Client: The target is glycerol dehydrogenase.

Target sequence: MNPLDPRRDYPLASQRPELLRTPTGKRLDEITMEAVLAGEVTADDLRITAETLRLQAQIAESAGRPQLGQNFRRAAEMTGLPDEKVLSIYNALRPRASTRRQLLDIADELERDHSATLCARLVREAAEVYERRGVLAP

Starting binder sequence: MPDFFEDFEFSDEGVEEFLKLLEESELSEEGISLFQIFAARMFKYILKDVDDEELRKYLLERLIKAVKKLYGAVQ

Predicted structure:
Amino acid sequence: MNPLDPRRDYPLASQRPELLRTPTGKRLDEITMEAVLAGEVTADDLRITAETLRLQAQIAESAGRPQLGQNFRRAAEMTGLPDEKVLSIYNALRPRASTRRQLLDIADELERDHSATLCARLVREAAEVYERRGVLAP
Amino acid sequence: MPDFFEDFEFSDEGVEEFLKLLEESELSEEGISLFQIFAARMFKYILKDVDDEELRKYLLERLIKAVKKLYGAVQ
Repeated sequence: MNPLDPRRDYPLASQRPELLRTPTGKRLDEITMEAVLAGEVTADDLRITAETLRLQAQIAESAGRPQLGQNFRRAAEMTGLPDEKVLSIYNALRPRASTRRQLLDIADELERDHSATLCARLVREAAEVYERRGVLAP
Repeated sequence: MPDFFEDFEFSDEGVEEFLKLLEESELSEEGISLFQIFAARMFKYILKDVDDEELRKYLLERLIKAVKKLYGAVQ
């Protein structure tokens, strides 16, 4: 697939709707109030896929917004984790919630077990910043 | 990241607060990750537990619109 170009492909919903699918394979135009009331839409249809997030990252990067692109790519990595794991990681990242060792263990697990390299880097950077700022757990 | 997710409770008011946060939210990786988790949970709550039919439809319409925005409308 050619890299997405914001001049050609943005917004994705109008310019490239064929690229946008829910986890169950539905098009966005199938997610209607009528379909919901008929029981044809499930909770999974409201989740966003890693593929969609990576497409949005390409658009952001090509538009000169690399930080937004990184946000999308990290979010794409997080979709591969169980919900409760995602919630526990964000709770662990709160100031004074984790020791340095605990944060580094989280980063190692993210990288080793989930191929979440960008998220692992963010967690390791947080550990360094928190140590410097004195906001690690005792 | 917003403390809302830490203290969130499933109620009609809580759902409305979630939708407002989502409609106004920044596109951080934490926000996106939490949004898709809680959007799925809100969907189940609205369908099962919001008794007023008019309110239920209104909340569902807002939720669907917000999810479609996230899928296709990078700002």

Consultant: All structures and binding effects here are computed predictions, not laboratory measurements.

Client: The first binder mutant changes glutamate 6 to histidine, glutamate 29 to lysine and glutamine 36 to arginine. The glutamates pair with target Arg94 and Arg74 respectively, and the glutamine hydrogen-bonds to target Arg47.

Consultant: The modelled interaction is about unchanged, so the parent sequence stays. Both salt bridges go, suggesting neither is essential. Arg36 sits near the like charge of target Arg47, but bonds to the target's Ile48 backbone, perhaps compensating.

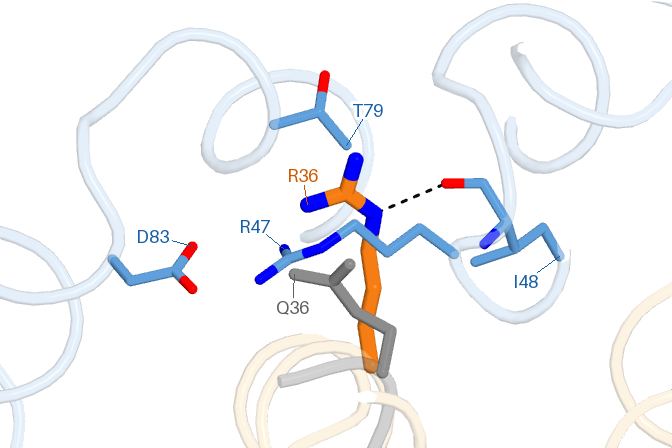
Glutamine 36 to arginine, with the old side chain gray, the new orange, and target Arg47, Ile48 and Thr79 blue. Here and below, any dashes link polar atoms that lie close in one sampled model; the text follows the consensus of the predictions, so the two can differ.

Client: What about alanine 39 to isoleucine and glycine 72 to serine? They graze target Leu46 and the region around target Pro11, respectively.

Consultant: This scores level with the parent sequence and is set aside. Ile39 rests against target Leu46, while Ser72 stays peripheral. Both positions apparently have room for more bulk.

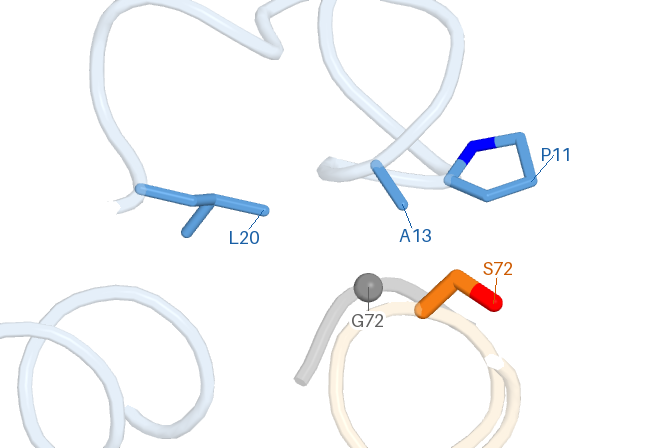
Glycine 72 to serine, near target Pro11, Ala13 and Leu20.

Client: And serine 28 to glycine with isoleucine 32 to valine? The serine brushes target Asn71; the isoleucine meets target Leu53, Phe72 and Ala75.

Consultant: Predicted binding holds steady, and neither is kept. Val32 gives up most of that packing, while the Gly28 backbone bonds to target Asn71, possibly offsetting it.

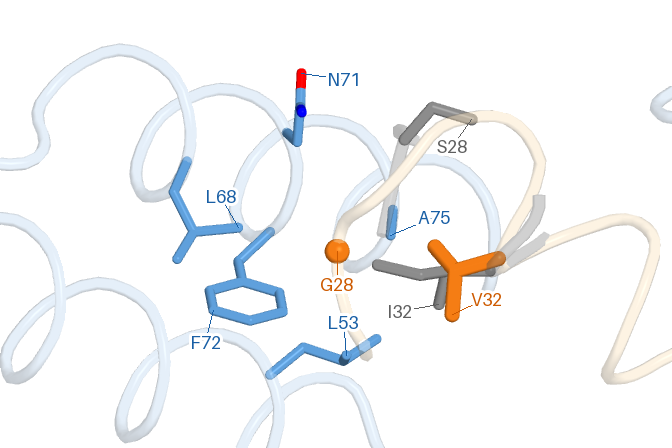
Serine 28 to glycine and isoleucine 32 to valine, by target Asn71, Phe72 and Ala75.

Client: How about glutamate 6 to leucine, leucine 70 to methionine and glycine 72 to serine? The glutamate pairs with target Arg94, the leucine contacts target Ile48, and the glycine touches little.

Consultant: The modelled interaction gets stronger, making this the parent sequence. Leu6 trades the salt bridge for packing against target Asn91, Met70 keeps the leucine's contacts, and Ser72 remains marginal. Nonpolar contact at position 6 may help, but no mutation is isolated.

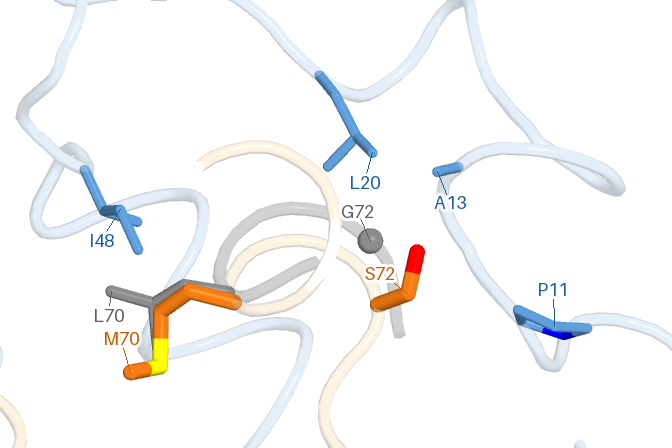
Leucine 70 to methionine and glycine 72 to serine, near target Ile48, Pro11 and Ala13.

Client: What of isoleucine 32 to methionine and isoleucine 37 to asparagine? The former touches target Phe72 and Ala75, the latter target Asp83, Val86 and Leu87.

Consultant: Expect a much weaker binder; the parent sequence stands. Met32 keeps its partners. Asn37 bonds to the target's Asp83 backbone but loses Val86, and a polar amide probably suits this greasy patch poorly.

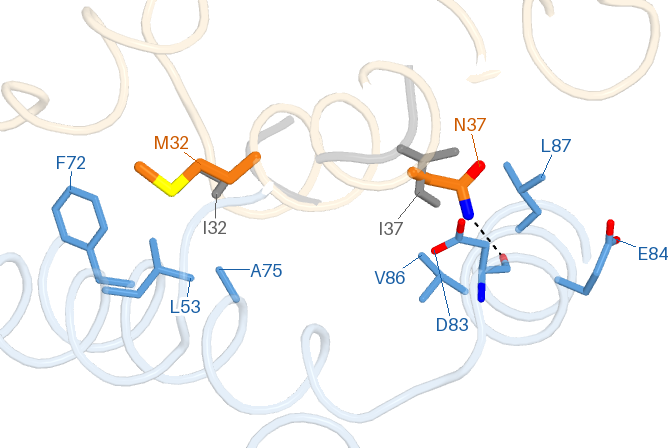
Isoleucine 32 to methionine and isoleucine 37 to asparagine, by target Phe72, Val86 and Leu87.

Client: Take aspartate 3 to isoleucine, glutamate 61 to arginine and lysine 68 to arginine. The aspartate pairs with target Arg94, the glutamate touches target Met33, and the lysine bonds to the target's Leu28 and Ile31 backbone.

Consultant: It scores below the parent sequence and is dropped. Ile3 cannot form the salt bridge. Arg61 still touches target Met33, and Arg68 keeps the backbone bonds but stops packing against target Ile31. Either loss could contribute.

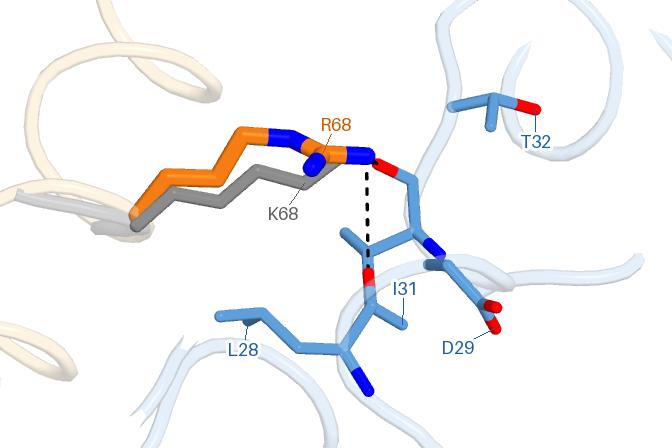
Lysine 68 to arginine, beside target Leu28 and Ile31.

Client: And leucine 34 to isoleucine with leucine 63 to isoleucine? Leu34 grazes target Leu87 and Tyr90; Leu63 lies against target Leu46.

Consultant: The modelled interaction gets weaker, so both are discarded. Their contacts hardly change, though binder Lys68 loses its bond to target Leu28. Isoleucine's branching near the backbone may suit these helices less well.

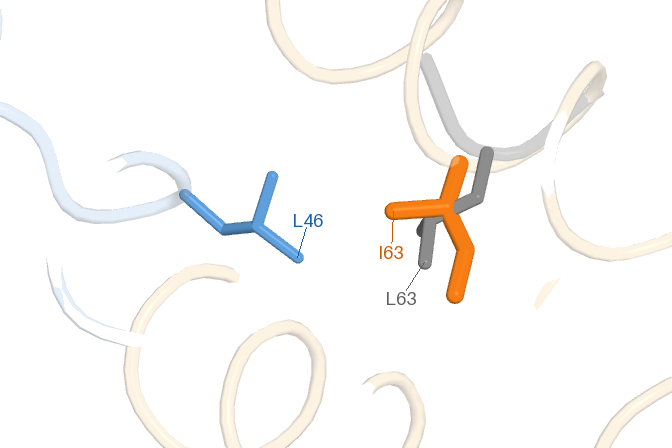
Leucine 63 to isoleucine, beside target Leu46.

Client: What about phenylalanine 5 to valine, glutamate 29 to leucine and glutamine 36 to glutamate? In order, they contact target Leu87; target Asn71, Arg74 and Tyr90; and target Arg47 and Ile48.

Consultant: This falls far below the parent sequence in the predictions and is dropped. The binder shifts: Val5 still meets target Leu87, Leu29 forfeits its polar bonds, and Glu36 has no lasting contact despite its charge complementing target Arg47. The movement obscures which mutation matters.

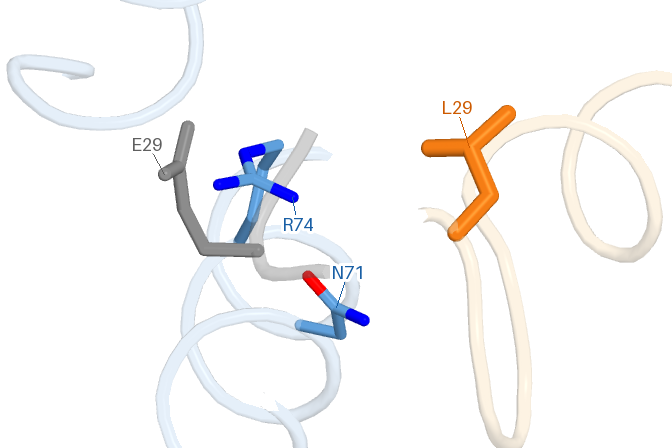
Glutamate 29 to leucine near target Asn71 and Arg74, with the old binder overlaid on the new pose.

Client: How do leucine 27 to threonine and serine 33 to isoleucine fare? The leucine touches target Leu68 and Asn71, the serine target Tyr90.

Consultant: They are expected to make a weaker binder and are not kept. Thr27 switches to target Phe72, and Ile33 to target Met78 and Val86. Binder Arg41 swaps target Glu84 for Asp83. The new contacts apparently fail to replace the old.

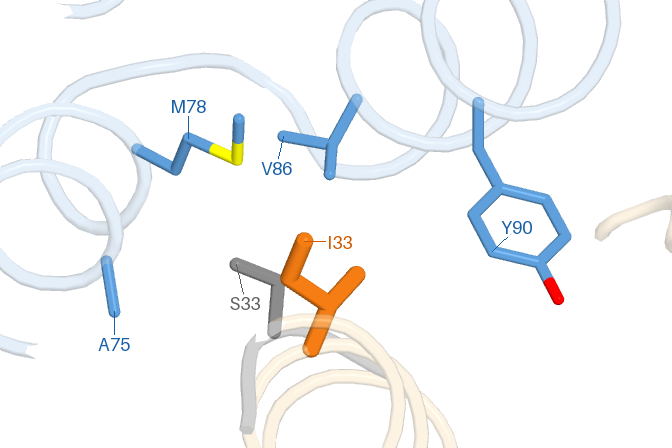
Serine 33 to isoleucine, among target Met78, Val86 and Tyr90.

Client: Consider methionine 1 to glycine and leucine 47 to isoleucine. The methionine has no stable target contact, and the leucine just brushes target Val36.

Consultant: This scores above the parent sequence and replaces it. Neither new residue gains a contact, so direct contacts don't explain the result. Elsewhere, binder Asp7 pairs with target Arg94, and binder Ser33 and Leu34 settle against target Met78 and Tyr90, perhaps reflecting a subtle repositioning.

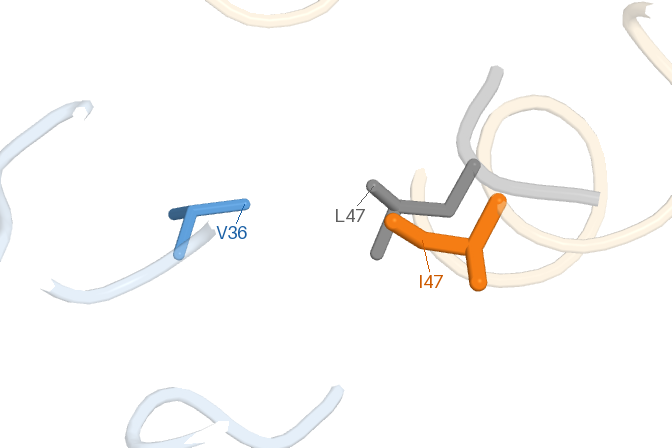
Leucine 47 to isoleucine, near target Val36.

Client: What about glutamate 13 to lysine, alanine 40 to valine and valine 74 to glutamate? The glutamate is off the interface, the alanine sits against target Ala43 and Arg47, and the valine against target Tyr10.

Consultant: Predicted binding weakens, and the parent sequence remains. Lys13 stays clear of the target, Val40 keeps its neighbours, and Glu74 only skims target Tyr10. Crowding at 40 or lost nonpolar contact at 74 could be responsible.

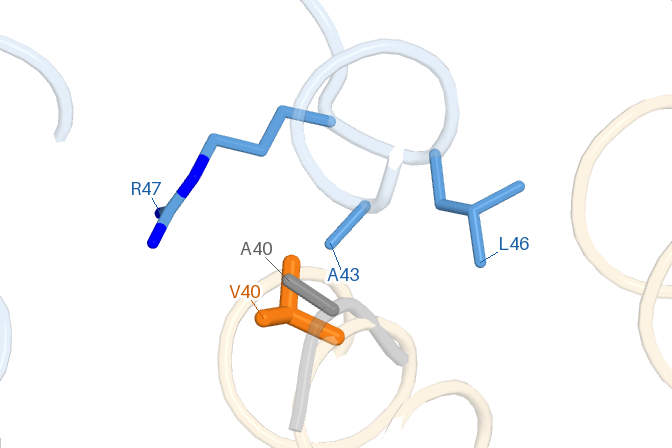
Alanine 40 to valine, by target Ala43 and Arg47.

Client: And leucine 34 to phenylalanine with leucine 63 to methionine? They contact target Tyr90 and Leu46, respectively.

Consultant: The modelled interaction gets much weaker, so neither stays. Phe34 adds target Leu87 and Met63 retains target Leu46, but binder Gln36 loses its bond to target Arg47. Side-chain shape seems to matter more than added contact.

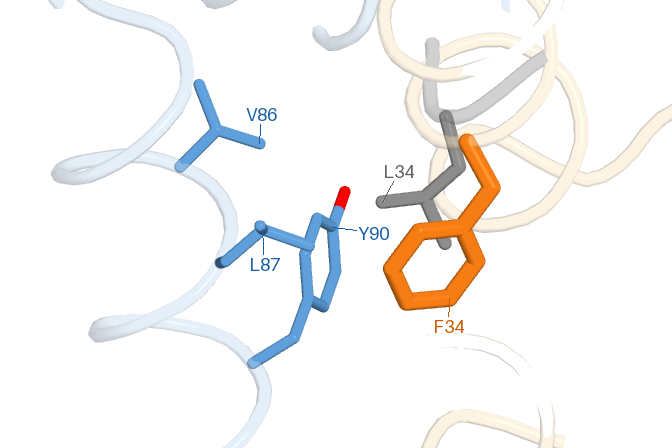
Leucine 34 to phenylalanine, by target Leu87 and Tyr90.

Client: How about isoleucine 64 to leucine and lysine 68 to isoleucine? The isoleucine meets target Ile31 and Met33; the lysine bonds to the target's Leu28 and Ile31 backbone.

Consultant: That scores below the parent sequence and is set aside. Leu64 contacts target Thr32, Met33 and Val36. Ile68 has no side-chain donor for the backbone oxygens, a plausible cause.

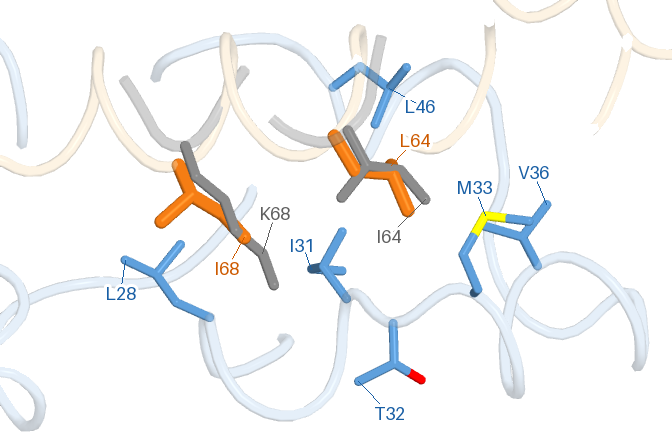
Isoleucine 64 to leucine and lysine 68 to isoleucine, by target Leu28, Ile31 and Met33.

Client: Take alanine 40 to glutamate, isoleucine 47 to leucine and valine 74 to glutamate. In order, they touch target Ala43 and Arg47, graze target Val36, and lean on target Tyr10.

Consultant: A far weaker binder is expected, so these are dropped. The binder moves, with Glu40 leaving target Ala43 and bonding to the target's Ile48 backbone. Leu47 loses touch, and Glu74 barely reaches target Tyr10. Position 40 may again lack room, although both mutants altering it also carry Glu74.

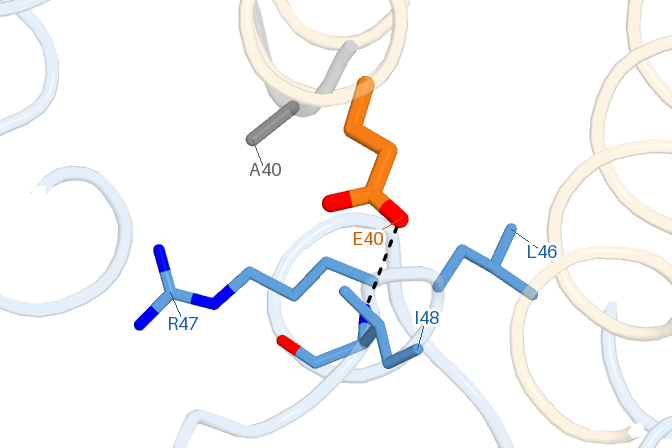
Alanine 40 to glutamate near target Arg47 and Ile48, with the old binder overlaid on the new pose.

Client: What of glutamate 29 to aspartate and leucine 59 to glutamine? The glutamate touches target Asn71; the leucine has no steady target partner.

Consultant: The prediction is essentially unchanged, as is the parent sequence. Asp29 hydrogen-bonds to target Asn71 and meets target Leu68 and Phe72, while Gln59 stays away. Both positions appear tolerant of these substitutions.

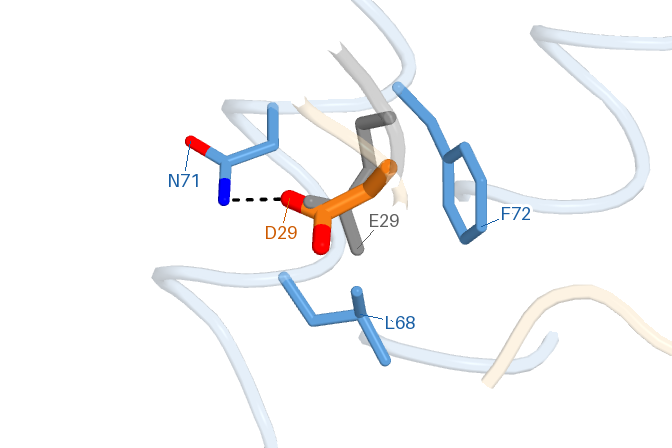
Glutamate 29 to aspartate, by target Leu68, Asn71 and Phe72.

Client: And serine 28 to glutamine with leucine 34 to isoleucine? The serine makes no lasting contact; the leucine rests on target Tyr90.

Consultant: The modelled interaction gets weaker, and neither is kept. Gln28 finds no partner. Ile34 adds target Leu87, but hydrogen bonds to target Arg47 and Gln56 disappear elsewhere. Every mutant replacing Leu34 does worse, suggesting leucine fits best, though each carries another mutation.

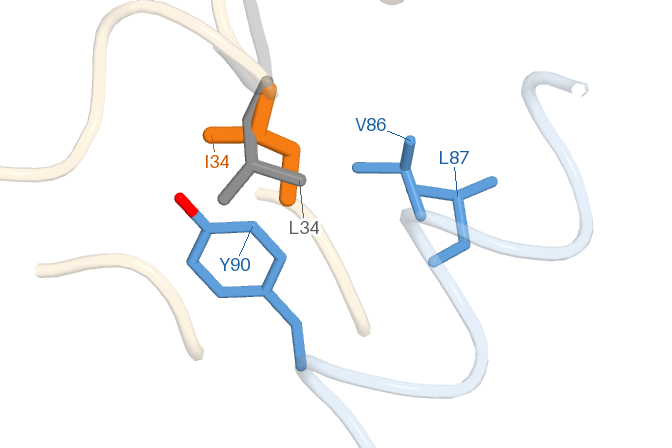
Leucine 34 to isoleucine, by target Leu87 and Tyr90.

Client: Which design is best overall?

Consultant: The one combining methionine 1 to glycine, glutamate 6 to leucine, leucine 47 to isoleucine, leucine 70 to methionine and glycine 72 to serine. It is predicted to bind far more strongly than the start, with a confidently modelled interface.

Final binder sequence: GPDFFLDFEFSDEGVEEFLKLLEESELSEEGISLFQIFAARMFKYIIKDVDDEELRKYLLERLIKAVKKMYSAVQ

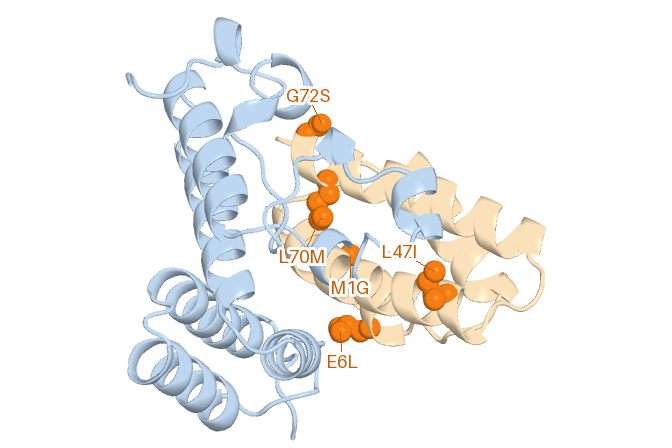
The final complex, with the target pale blue, the binder pale orange and changed side chains as orange spheres.

Client: What does this target want from a binder?

Consultant: The predictions favor a largely nonpolar face. Binder Phe43, Leu60, Leu63, Ile64 and Val67 cover target Met33, Val36 and Leu46. Binder Leu6, Leu34, Ile37 and Phe38 cover the target stretch from Val86 to Asn91. Binder Met70 and Tyr71 meet target Ile48, and binder Val74 meets target Tyr10.

Polar residues support this face: binder Asp3 and Asp7 pair with target Arg94, binder Arg41 pairs with target Glu84, binder Gln36 bonds to target Arg47, and binder Lys68 bonds to the target backbone.

Since mutations come in groups, individual preferences are inferred. The predictions favor keeping binder position 40 small and retaining leucines at 34 and 63. They argue against a polar residue at 37, glutamate at 36 or 74, and replacing the lysine at 68.